Mutating a nanobody against a Flavobacterium lipocalin-like protein

The target is a lipocalin-like domain-containing protein from Flavobacterium: MKTIKSIFTLLAFTTLLSCSKDDNDSRQPTVAELLTSGRWYFESMTTVTLDNCGKNTSIQFYENGNIYTETYSLNGASECVLSQVNSGTYELLSDTQLSTTNGSETNSSLVIVQISETQLIIRDESGSTHNTITFDKTQG

The starting binder is this nanobody, with each chain numbered sequentially as shown: DVQLQASGGGSVQAGGSLRLSCVASQNVSRFSDLGWYRQVPGSQRERVALIFLFIPAYAGSVEGRFTISRDNAKNSIYLQMNNLKPEDSAVYYCRAKRGGDYWGQGTQVTVSS

Backbone model:
Amino acid sequence: MKTIKSIFTLLAFTTLLSCSKDDNDSRQPTVAELLTSGRWYFESMTTVTLDNCGKNTSIQFYENGNIYTETYSLNGASECVLSQVNSGTYELLSDTQLSTTNGSETNSSLVIVQISETQLIIRDESGSTHNTITFDKTQG
Amino acid sequence: DVQLQASGGGSVQAGGSLRLSCVASQNVSRFSDLGWYRQVPGSQRERVALIFLFIPAYAGSVEGRFTISRDNAKNSIYLQMNNLKPEDSAVYYCRAKRGGDYWGQGTQVTVSS
Repeated sequence: MKTIKSIFTLLAFTTLLSCSKDDNDSRQPTVAELLTSGRWYFESMTTVTLDNCGKNTSIQFYENGNIYTETYSLNGASECVLSQVNSGTYELLSDTQLSTTNGSETNSSLVIVQISETQLIIRDESGSTHNTITFDKTQG
Repeated sequence: DVQLQASGGGSVQAGGSLRLSCVASQNVSRFSDLGWYRQVPGSQRERVALIFLFIPAYAGSVEGRFTISRDNAKNSIYLQMNNLKPEDSAVYYCRAKRGGDYWGQGTQVTVSS
């Protein structure tokens, strides 16, 4: 009966060597985790010519369902300034469907076309012409 | 069916200001694209300003001078036009998208030198 305890000591060393780090390497972040991963900066929109000032504009999605936006634009002296802040709410209806609400306005026609750690592309699927907006993690 | 009524155009001297309004006849809570366009005779309509995903964007020719805004309670969008130039003279149209495209009838802006 006393010899069985020696075998358990040897197994303890092997379990410590198999611990932890590699088990997490295959896990991919969820759409929700990527979406809420910090600020998204405006990069492009398919139907509008952009300037560098507008690329300071950002949107942030919070885990509690809130949205916060900061809009940058040129003033009358051609200075790039924070011109508007806004807040609203969102809901992920699926991994690709996004609904947003600002005051009494809800848009449920938004599709996440691409999301990664560095890029977010949202398209409006309503109507015959579809605006697409690209965000990245780099201000400007 | 959504109807858009654009107003606020008129004649103004260069350097002046105008504010355009566009009122929707129904609740517009699902509009995905709210914007202002302009057209001179013989040219294509050009986009002047829009709001998409809470973000306003502007044509380079009007940035710093024009501001688009929205009043959700009144189902309205506005275009504040400052430091107007003769090249801003056009018919201005509002547009909204909700399963289809809806256009206002337009309002004339004339800027004299």

All structures and binding outcomes here are computed predictions, and none has been measured.

1. Q: Does the double mutation L50A and G99A improve or worsen the binder's predicted binding? A: It worsens it. In the starting design, binder L50 in CDR2 rests against target M45, while binder G99 in CDR3 only grazes target S126 and G127. The mutant cannot be placed reliably on the target. Shortening the leucine plausibly removes useful hydrophobic contact, but either mutation could be responsible. The starting design remains the incumbent, the best design so far and the basis of the next mutant.

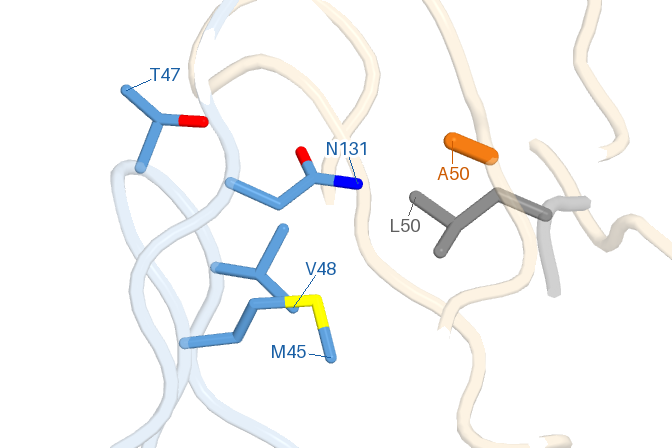
Binder L50A near target M45, T47, V48 and N131, with the old side chain gray, the new one orange and target residues blue. Dashes in these pictures mark polar contacts in a single prediction; only those that persist from model to model count as bonds in the text.

2. Q: Does F54Q in CDR2 make the nanobody bind better? A: No, it is predicted to bind worse. The ring of binder F54 lies across target strand residues I67, T69, T100, T101 and N102. With glutamine there, no dependable bound arrangement emerges. A polar amide is probably a poor substitute for a ring that covers an isoleucine and the nonpolar parts of its neighbours.

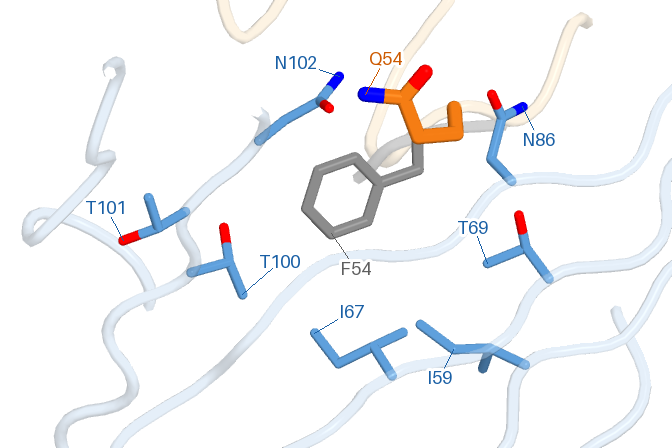
Binder F54Q beside target I67, T69, T100 and N102.

3. Q: With I55F in CDR2, would you expect a stronger or weaker binder? A: Weaker, by prediction. Binder I55 nestles against target F42, T57 and F135, and the mutant's position on the target is uncertain. An aromatic ring might seem a natural partner for those phenylalanines, but the space may suit the smaller, branched isoleucine better.

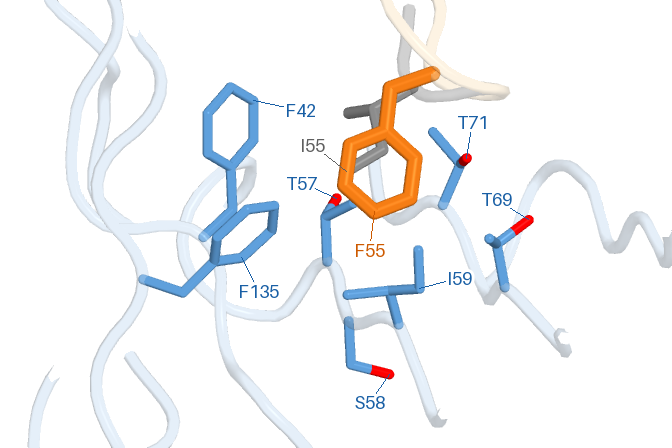
Binder I55F among target F42, T57 and F135.

4. Q: Can you tell whether P56L in the binder's CDR2 improves or worsens binding? A: It worsens predicted binding. Binder P56 leans on target T71, and the mutant yields no trustworthy complex to compare with that. Proline restricts the backbone, so replacing it may loosen CDR2 in this particular sequence. The starting design is still the incumbent.

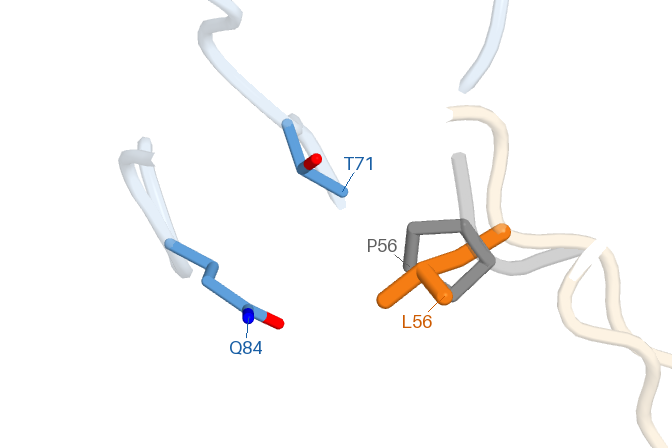
Binder P56L laid onto the earlier design's pose, near target T71 and Q84.

5. Q: Does S32F in CDR1 help the nanobody bind? A: Yes, predicted binding goes up. Binder S32 touches target N107 and hydrogen-bonds to target D124 and S126. Phenylalanine gives up those bonds and lies along target E105, T106 and N107, where broader coverage of the strand may repay the loss. Elsewhere, binder R98 gains a salt bridge with target E105 and binder F54 reaches target G88, although binder D33 comes near the like-charged target D124. The S32F mutant becomes the incumbent.

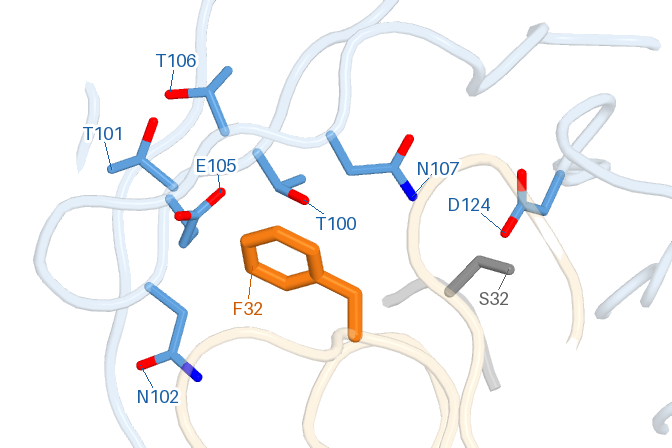
Binder S32F alongside target E105, T106, N107 and D124.

6. Q: If F54M and I55V are made together, is the binder stronger or weaker? A: It is computed to be weaker. In the incumbent, binder F54 meets target I67, G88 and N102, and binder I55 meets target F42, T57, T69 and F135. The mutant finds no convincing fit. Both replacements are hydrophobic, so shape is a likelier problem than polarity. Valine may underfill the isoleucine's space, though this pair does not separate the effects.

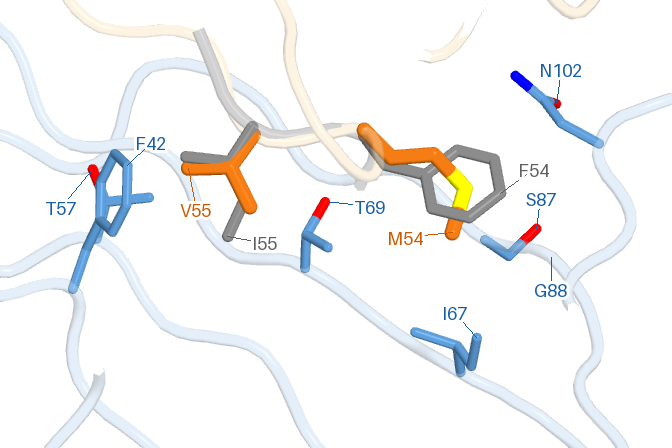
Binder F54M and I55V with target F42, T57, I67, T69 and N102.

7. Q: Does the binder mutation F54H improve or worsen binding? A: It worsens predicted binding greatly. Histidine keeps a flat ring where the incumbent touches target I67, G88 and N102, yet the mutant cannot be positioned with confidence. Taken with F54Q, this suggests that the patch needs a nonpolar side chain and that a ring alone is not enough.

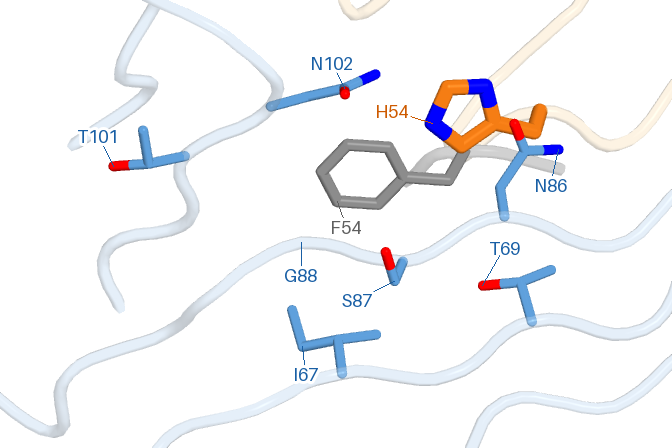
Binder F54H near target I67, T69, G88 and N102.

8. Q: Does P56K make the nanobody bind the target better? A: No, it is expected to bind far worse. The proline against target T71 becomes a long, charged lysine, and the bound arrangement is left unresolved. Beyond losing proline's rigidity, the mutant may pay to bring a charge against the target's strands without a partner to balance it.

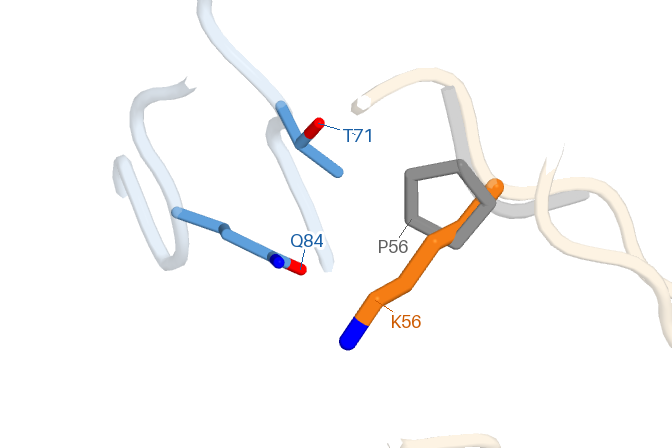
Binder P56K overlaid on the earlier design's pose, with target T71 and Q84.

9. Q: Would you call the F32K mutant a stronger or weaker binder? A: Much weaker, in the prediction. Binder F32 covers target E105, T106 and N107, so lysine might seem able to pair with the glutamate. No reliable complex supports that idea. Flat contact with this strand appears more useful here than another positive charge, and the S32F design stays the incumbent.

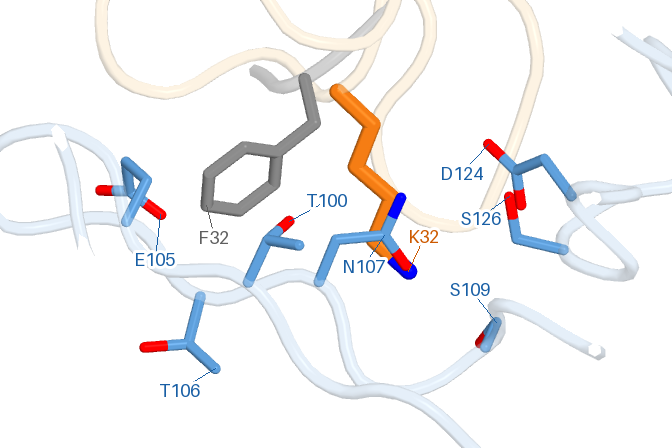
Binder F32K beside target E105, T106, N107 and D124.

10. Q: Do P56L and Y58A together, both in the binder's CDR2, improve or worsen binding? A: They improve predicted binding. Where proline rested on target T71, binder L56 makes a backbone hydrogen bond to it and touches target Q84. Binder Y58 only brushes target V48, T49 and L50, and alanine keeps a faint touch on target L50. Binder G60 gains a backbone-to-backbone hydrogen bond with target T49, and binder E63 no longer sits near the like-charged target D51. Binder L53 trades target I122 for I59, while binder F54 adds target S87. Removing the tyrosine may let the backbones approach. However, P56L alone was unfavorable before S32F was present, so the reversal cannot be assigned to Y58A with certainty. Both mutations join the incumbent.

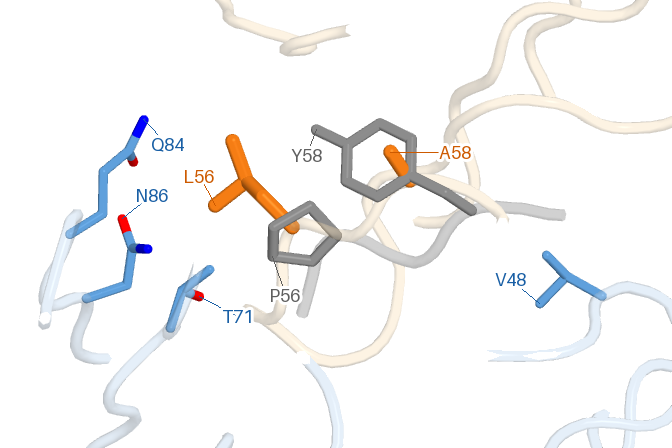
Binder P56L and Y58A with target V48, T71, Q84 and N86.

11. Q: Does combining S29A in CDR1 with F54M make the nanobody bind better? A: Yes, modelled binding goes up. Binder position 29 only skims target E105 before and after, and loses a faint contact with target N102. Binder M54 retains the ring's contacts with target I67 and N102 and the backbone hydrogen bonds to target T69 and N86, but covers less of the surrounding strands. Binder R47 now reaches target V48, and binder L50 reaches target F42. Flexible, nonpolar methionine may let its neighbours settle, though neither mutation is isolated. The result also casts suspicion on I55V in mutant 6, albeit in a different background. Both mutations are carried forward.

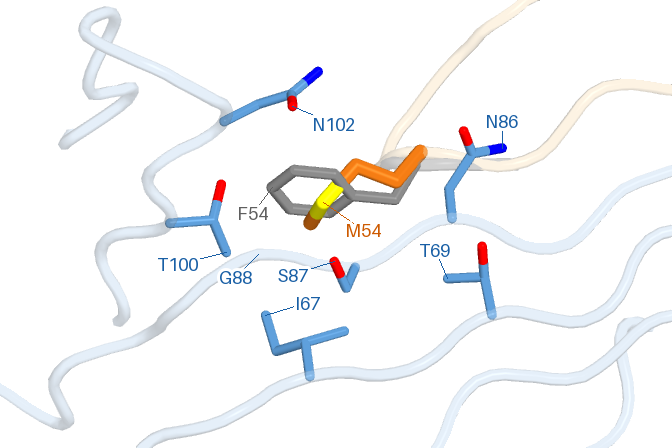
Binder F54M among target I67, T69, N86 and N102.

12. Q: If K97T is made in CDR3, is the result a stronger or weaker binder? A: Stronger, as computed. Binder K97 hydrogen-bonds to the backbone of target S126 and T129. Threonine hydrogen-bonds to target S126 and fits against both S126 and G127, suggesting that a short polar side chain lets this target loop sit closer. Binder F32 also gains contact with target S126, and binder F52 with target L110, although binder D33 is again near target D124. K97T enters the incumbent.

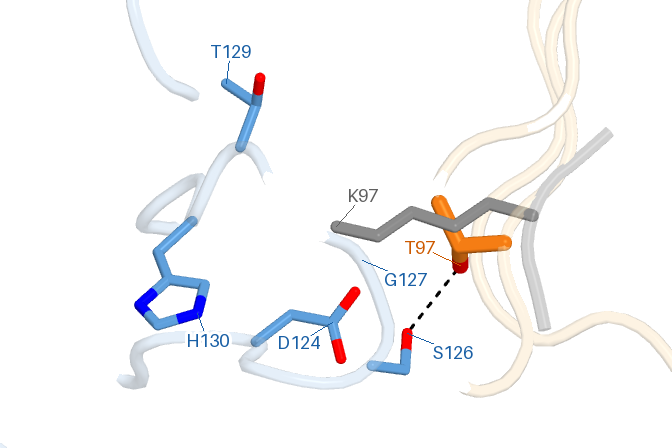
Binder K97T next to target S126, G127 and T129.

13. Q: Can you tell whether F52L in the binder's CDR2 improves or worsens binding? A: It sharply worsens predicted binding. Binder F52 spans target M45, L110, D124 and I133, whereas leucine reaches only M45 and I133. Binder L53 picks up target L110 and I133, but binder R47 loses target M45 and binder L50 loses target F42. Being hydrophobic seems insufficient here, and the breadth of the ring probably matters too.

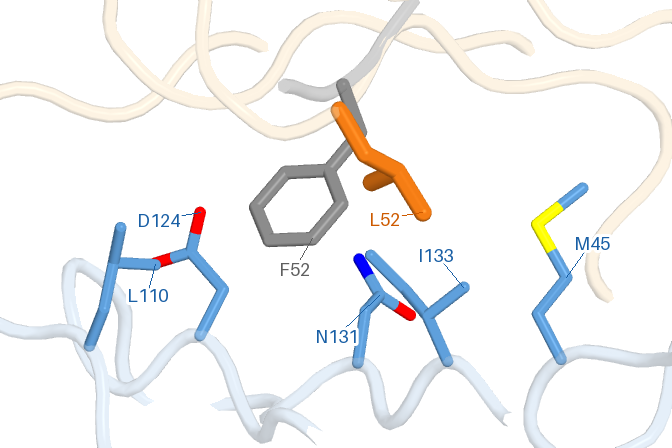
Binder F52L with target M45, L110, D124 and I133.

14. Q: Do F32G and F52H make the nanobody bind better? A: No, it is predicted to bind far worse. Glycine leaves only glancing contacts where binder F32 lay against target T106, N107 and S126. Binder H52 hydrogen-bonds to target D124 and still touches target I133, but loses target M45 and L110. Binder R95 also loses its bond to target T129. The new hydrogen bond apparently cannot repay the lost nonpolar contact, though each mutation's share is unknown.

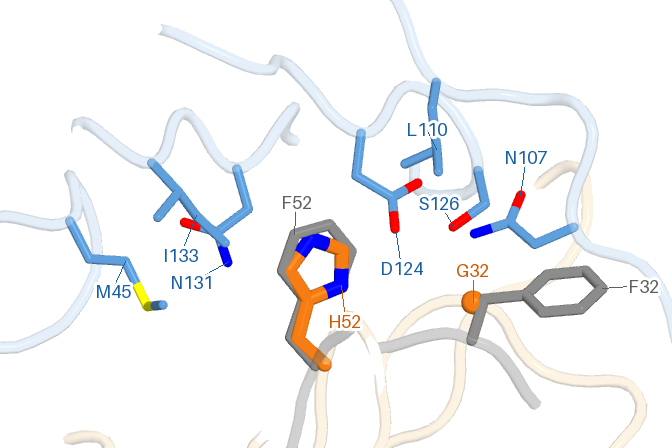
Binder F52H and F32G near target M45, N107, L110, D124 and I133.

15. Q: Would T97G give a stronger or weaker binder? A: A weaker one, by prediction. Binder T97 hydrogen-bonds to target S126 and sits snugly against that loop, while glycine makes no lasting contact. The bond from binder R95 to the backbone of target T129 disappears as well. The advantage of K97T therefore probably comes from what threonine supplies, beyond simply removing lysine.

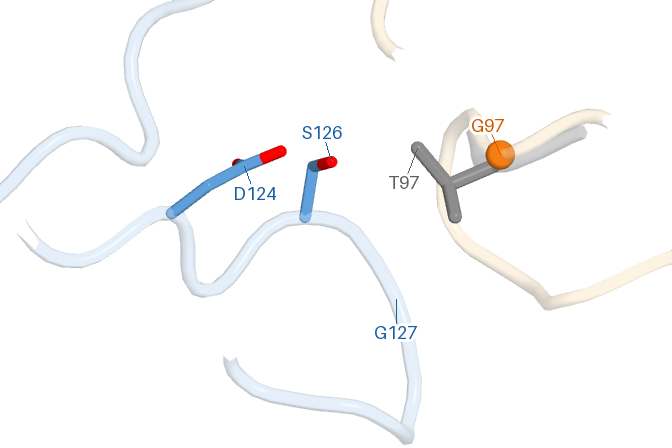
Binder T97G beside target D124, S126 and G127.

16. Q: Do the binder mutations M54Y and I55L improve or worsen binding? A: They worsen computed binding by a wide margin. Binder Y54 keeps only target N102, losing the backbone hydrogen bonds to target T69 and N86. Binder L55 keeps target T69 but loses F42, T57 and F135. A bulkier, more polar ring and a differently branched neighbour may keep CDR2 from seating on the strands, but neither can be blamed alone.

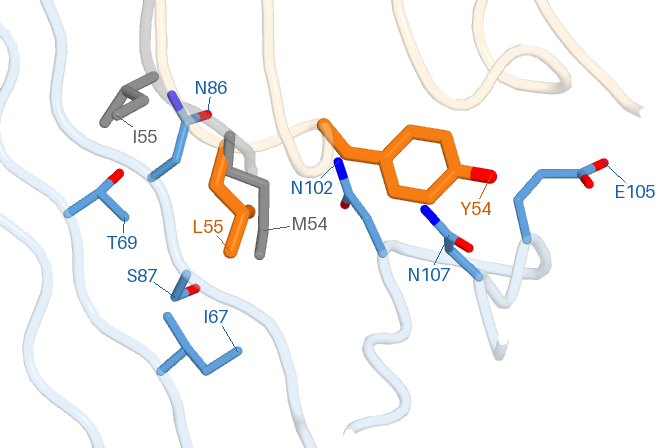
Binder M54Y and I55L with target I67, T69, N86 and N102.

17. Q: Does pairing L53D in CDR2 with R95T in CDR3 help the nanobody bind? A: No, predicted binding falls steeply. Binder L53 lies against target I59, T100 and F135. Aspartate instead hydrogen-bonds to target T100 and N107, and brings its negative charge near target D124. Binder T95 loses the arginine's bond to the backbone of target T129. The whole binder shifts, and its M54 leaves target I67. A charge in a hydrophobic patch is a plausible cause, though R95T may contribute.

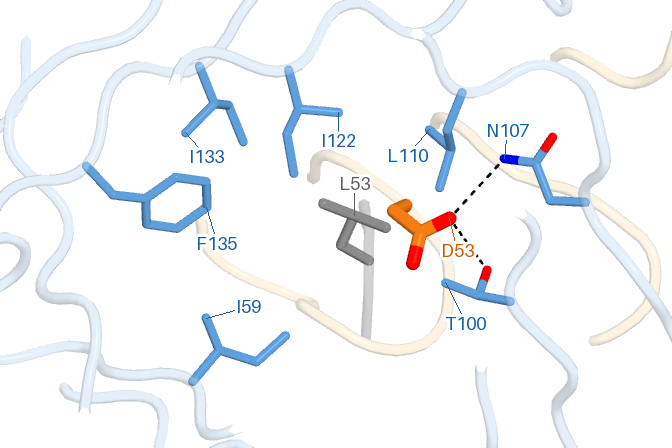
Binder L53D among target I59, T100, N107 and F135.

18. Q: With R30D in CDR1, would you call the binder stronger or weaker? A: Far weaker, as modelled. Binder R30 lies against target E105 and forms a salt bridge with it. The mutant adopts a different pose, with binder D30 hydrogen-bonding to target T47 and touching target V48. Reversing the charge likely turns attraction to E105 into repulsion, disfavoring the earlier orientation. The incumbent stands.

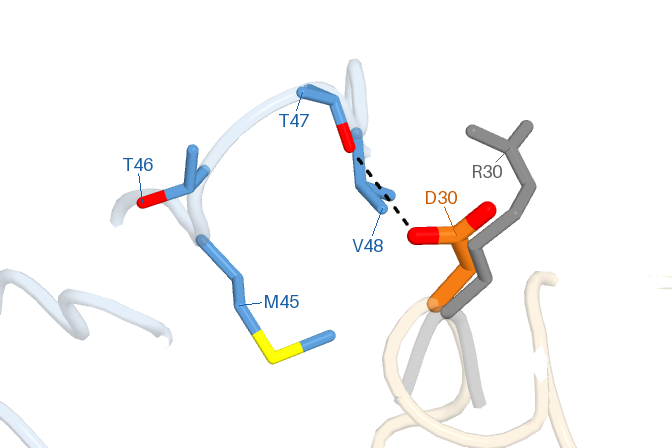
Binder R30D, with the old binder laid onto the new pose, near target M45, T46, T47 and V48.

The best design overall is mutant 12, which carries S29A, S32F, F54M, P56L, Y58A and K97T. It has a confidently modelled interface and is predicted to bind far better than the starting design.

Its sequence is: DVQLQASGGGSVQAGGSLRLSCVASQNVARFFDLGWYRQVPGSQRERVALIFLMILAAAGSVEGRFTISRDNAKNSIYLQMNNLKPEDSAVYYCRATRGGDYWGQGTQVTVSS

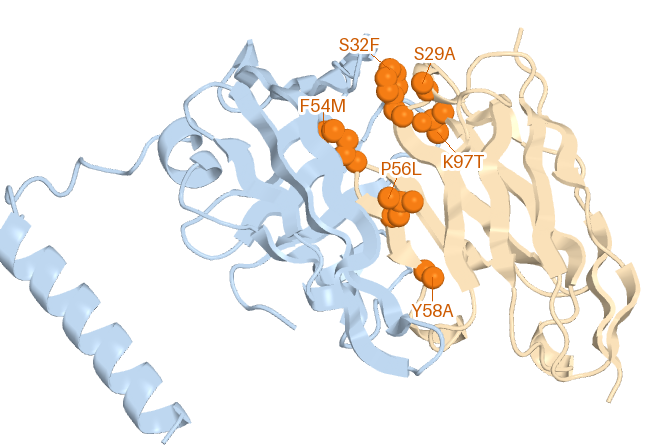
The whole final complex, with the target pale blue, the binder pale orange and side chains that differ from the start as orange spheres.

The predictions favor a binder that lays a closely fitted, hydrophobic CDR2 across the target's strands. Binder position 52 prefers phenylalanine over target M45, L110 and I133. Leucine at binder 53 suits target I59 and F135, and isoleucine at binder 55 suits target F42 and F135. Binder 54 accepts nonpolar phenylalanine or methionine beside target I67. Backbone hydrogen bonds from binder 54, 56 and 60 secure this stretch, with leucine at 56 favored only in designs that also carry A58 and F32.

Around that core, the predictions favor phenylalanine at binder 32 against target T106 and N107, and positive charges at binder 30 and 98 facing target E105. The target loop from S126 to T129 takes hydrogen bonds from binder R95, T97, D101 and the CDR3 backbone, with threonine preferred to lysine or glycine at 97.

The binder changes to avoid, on these predictions, are polar or charged side chains in the hydrophobic CDR2 core, lysine at 32, a negative charge at 30, and changes of size or shape at 52 and 55, even when the replacement is still hydrophobic.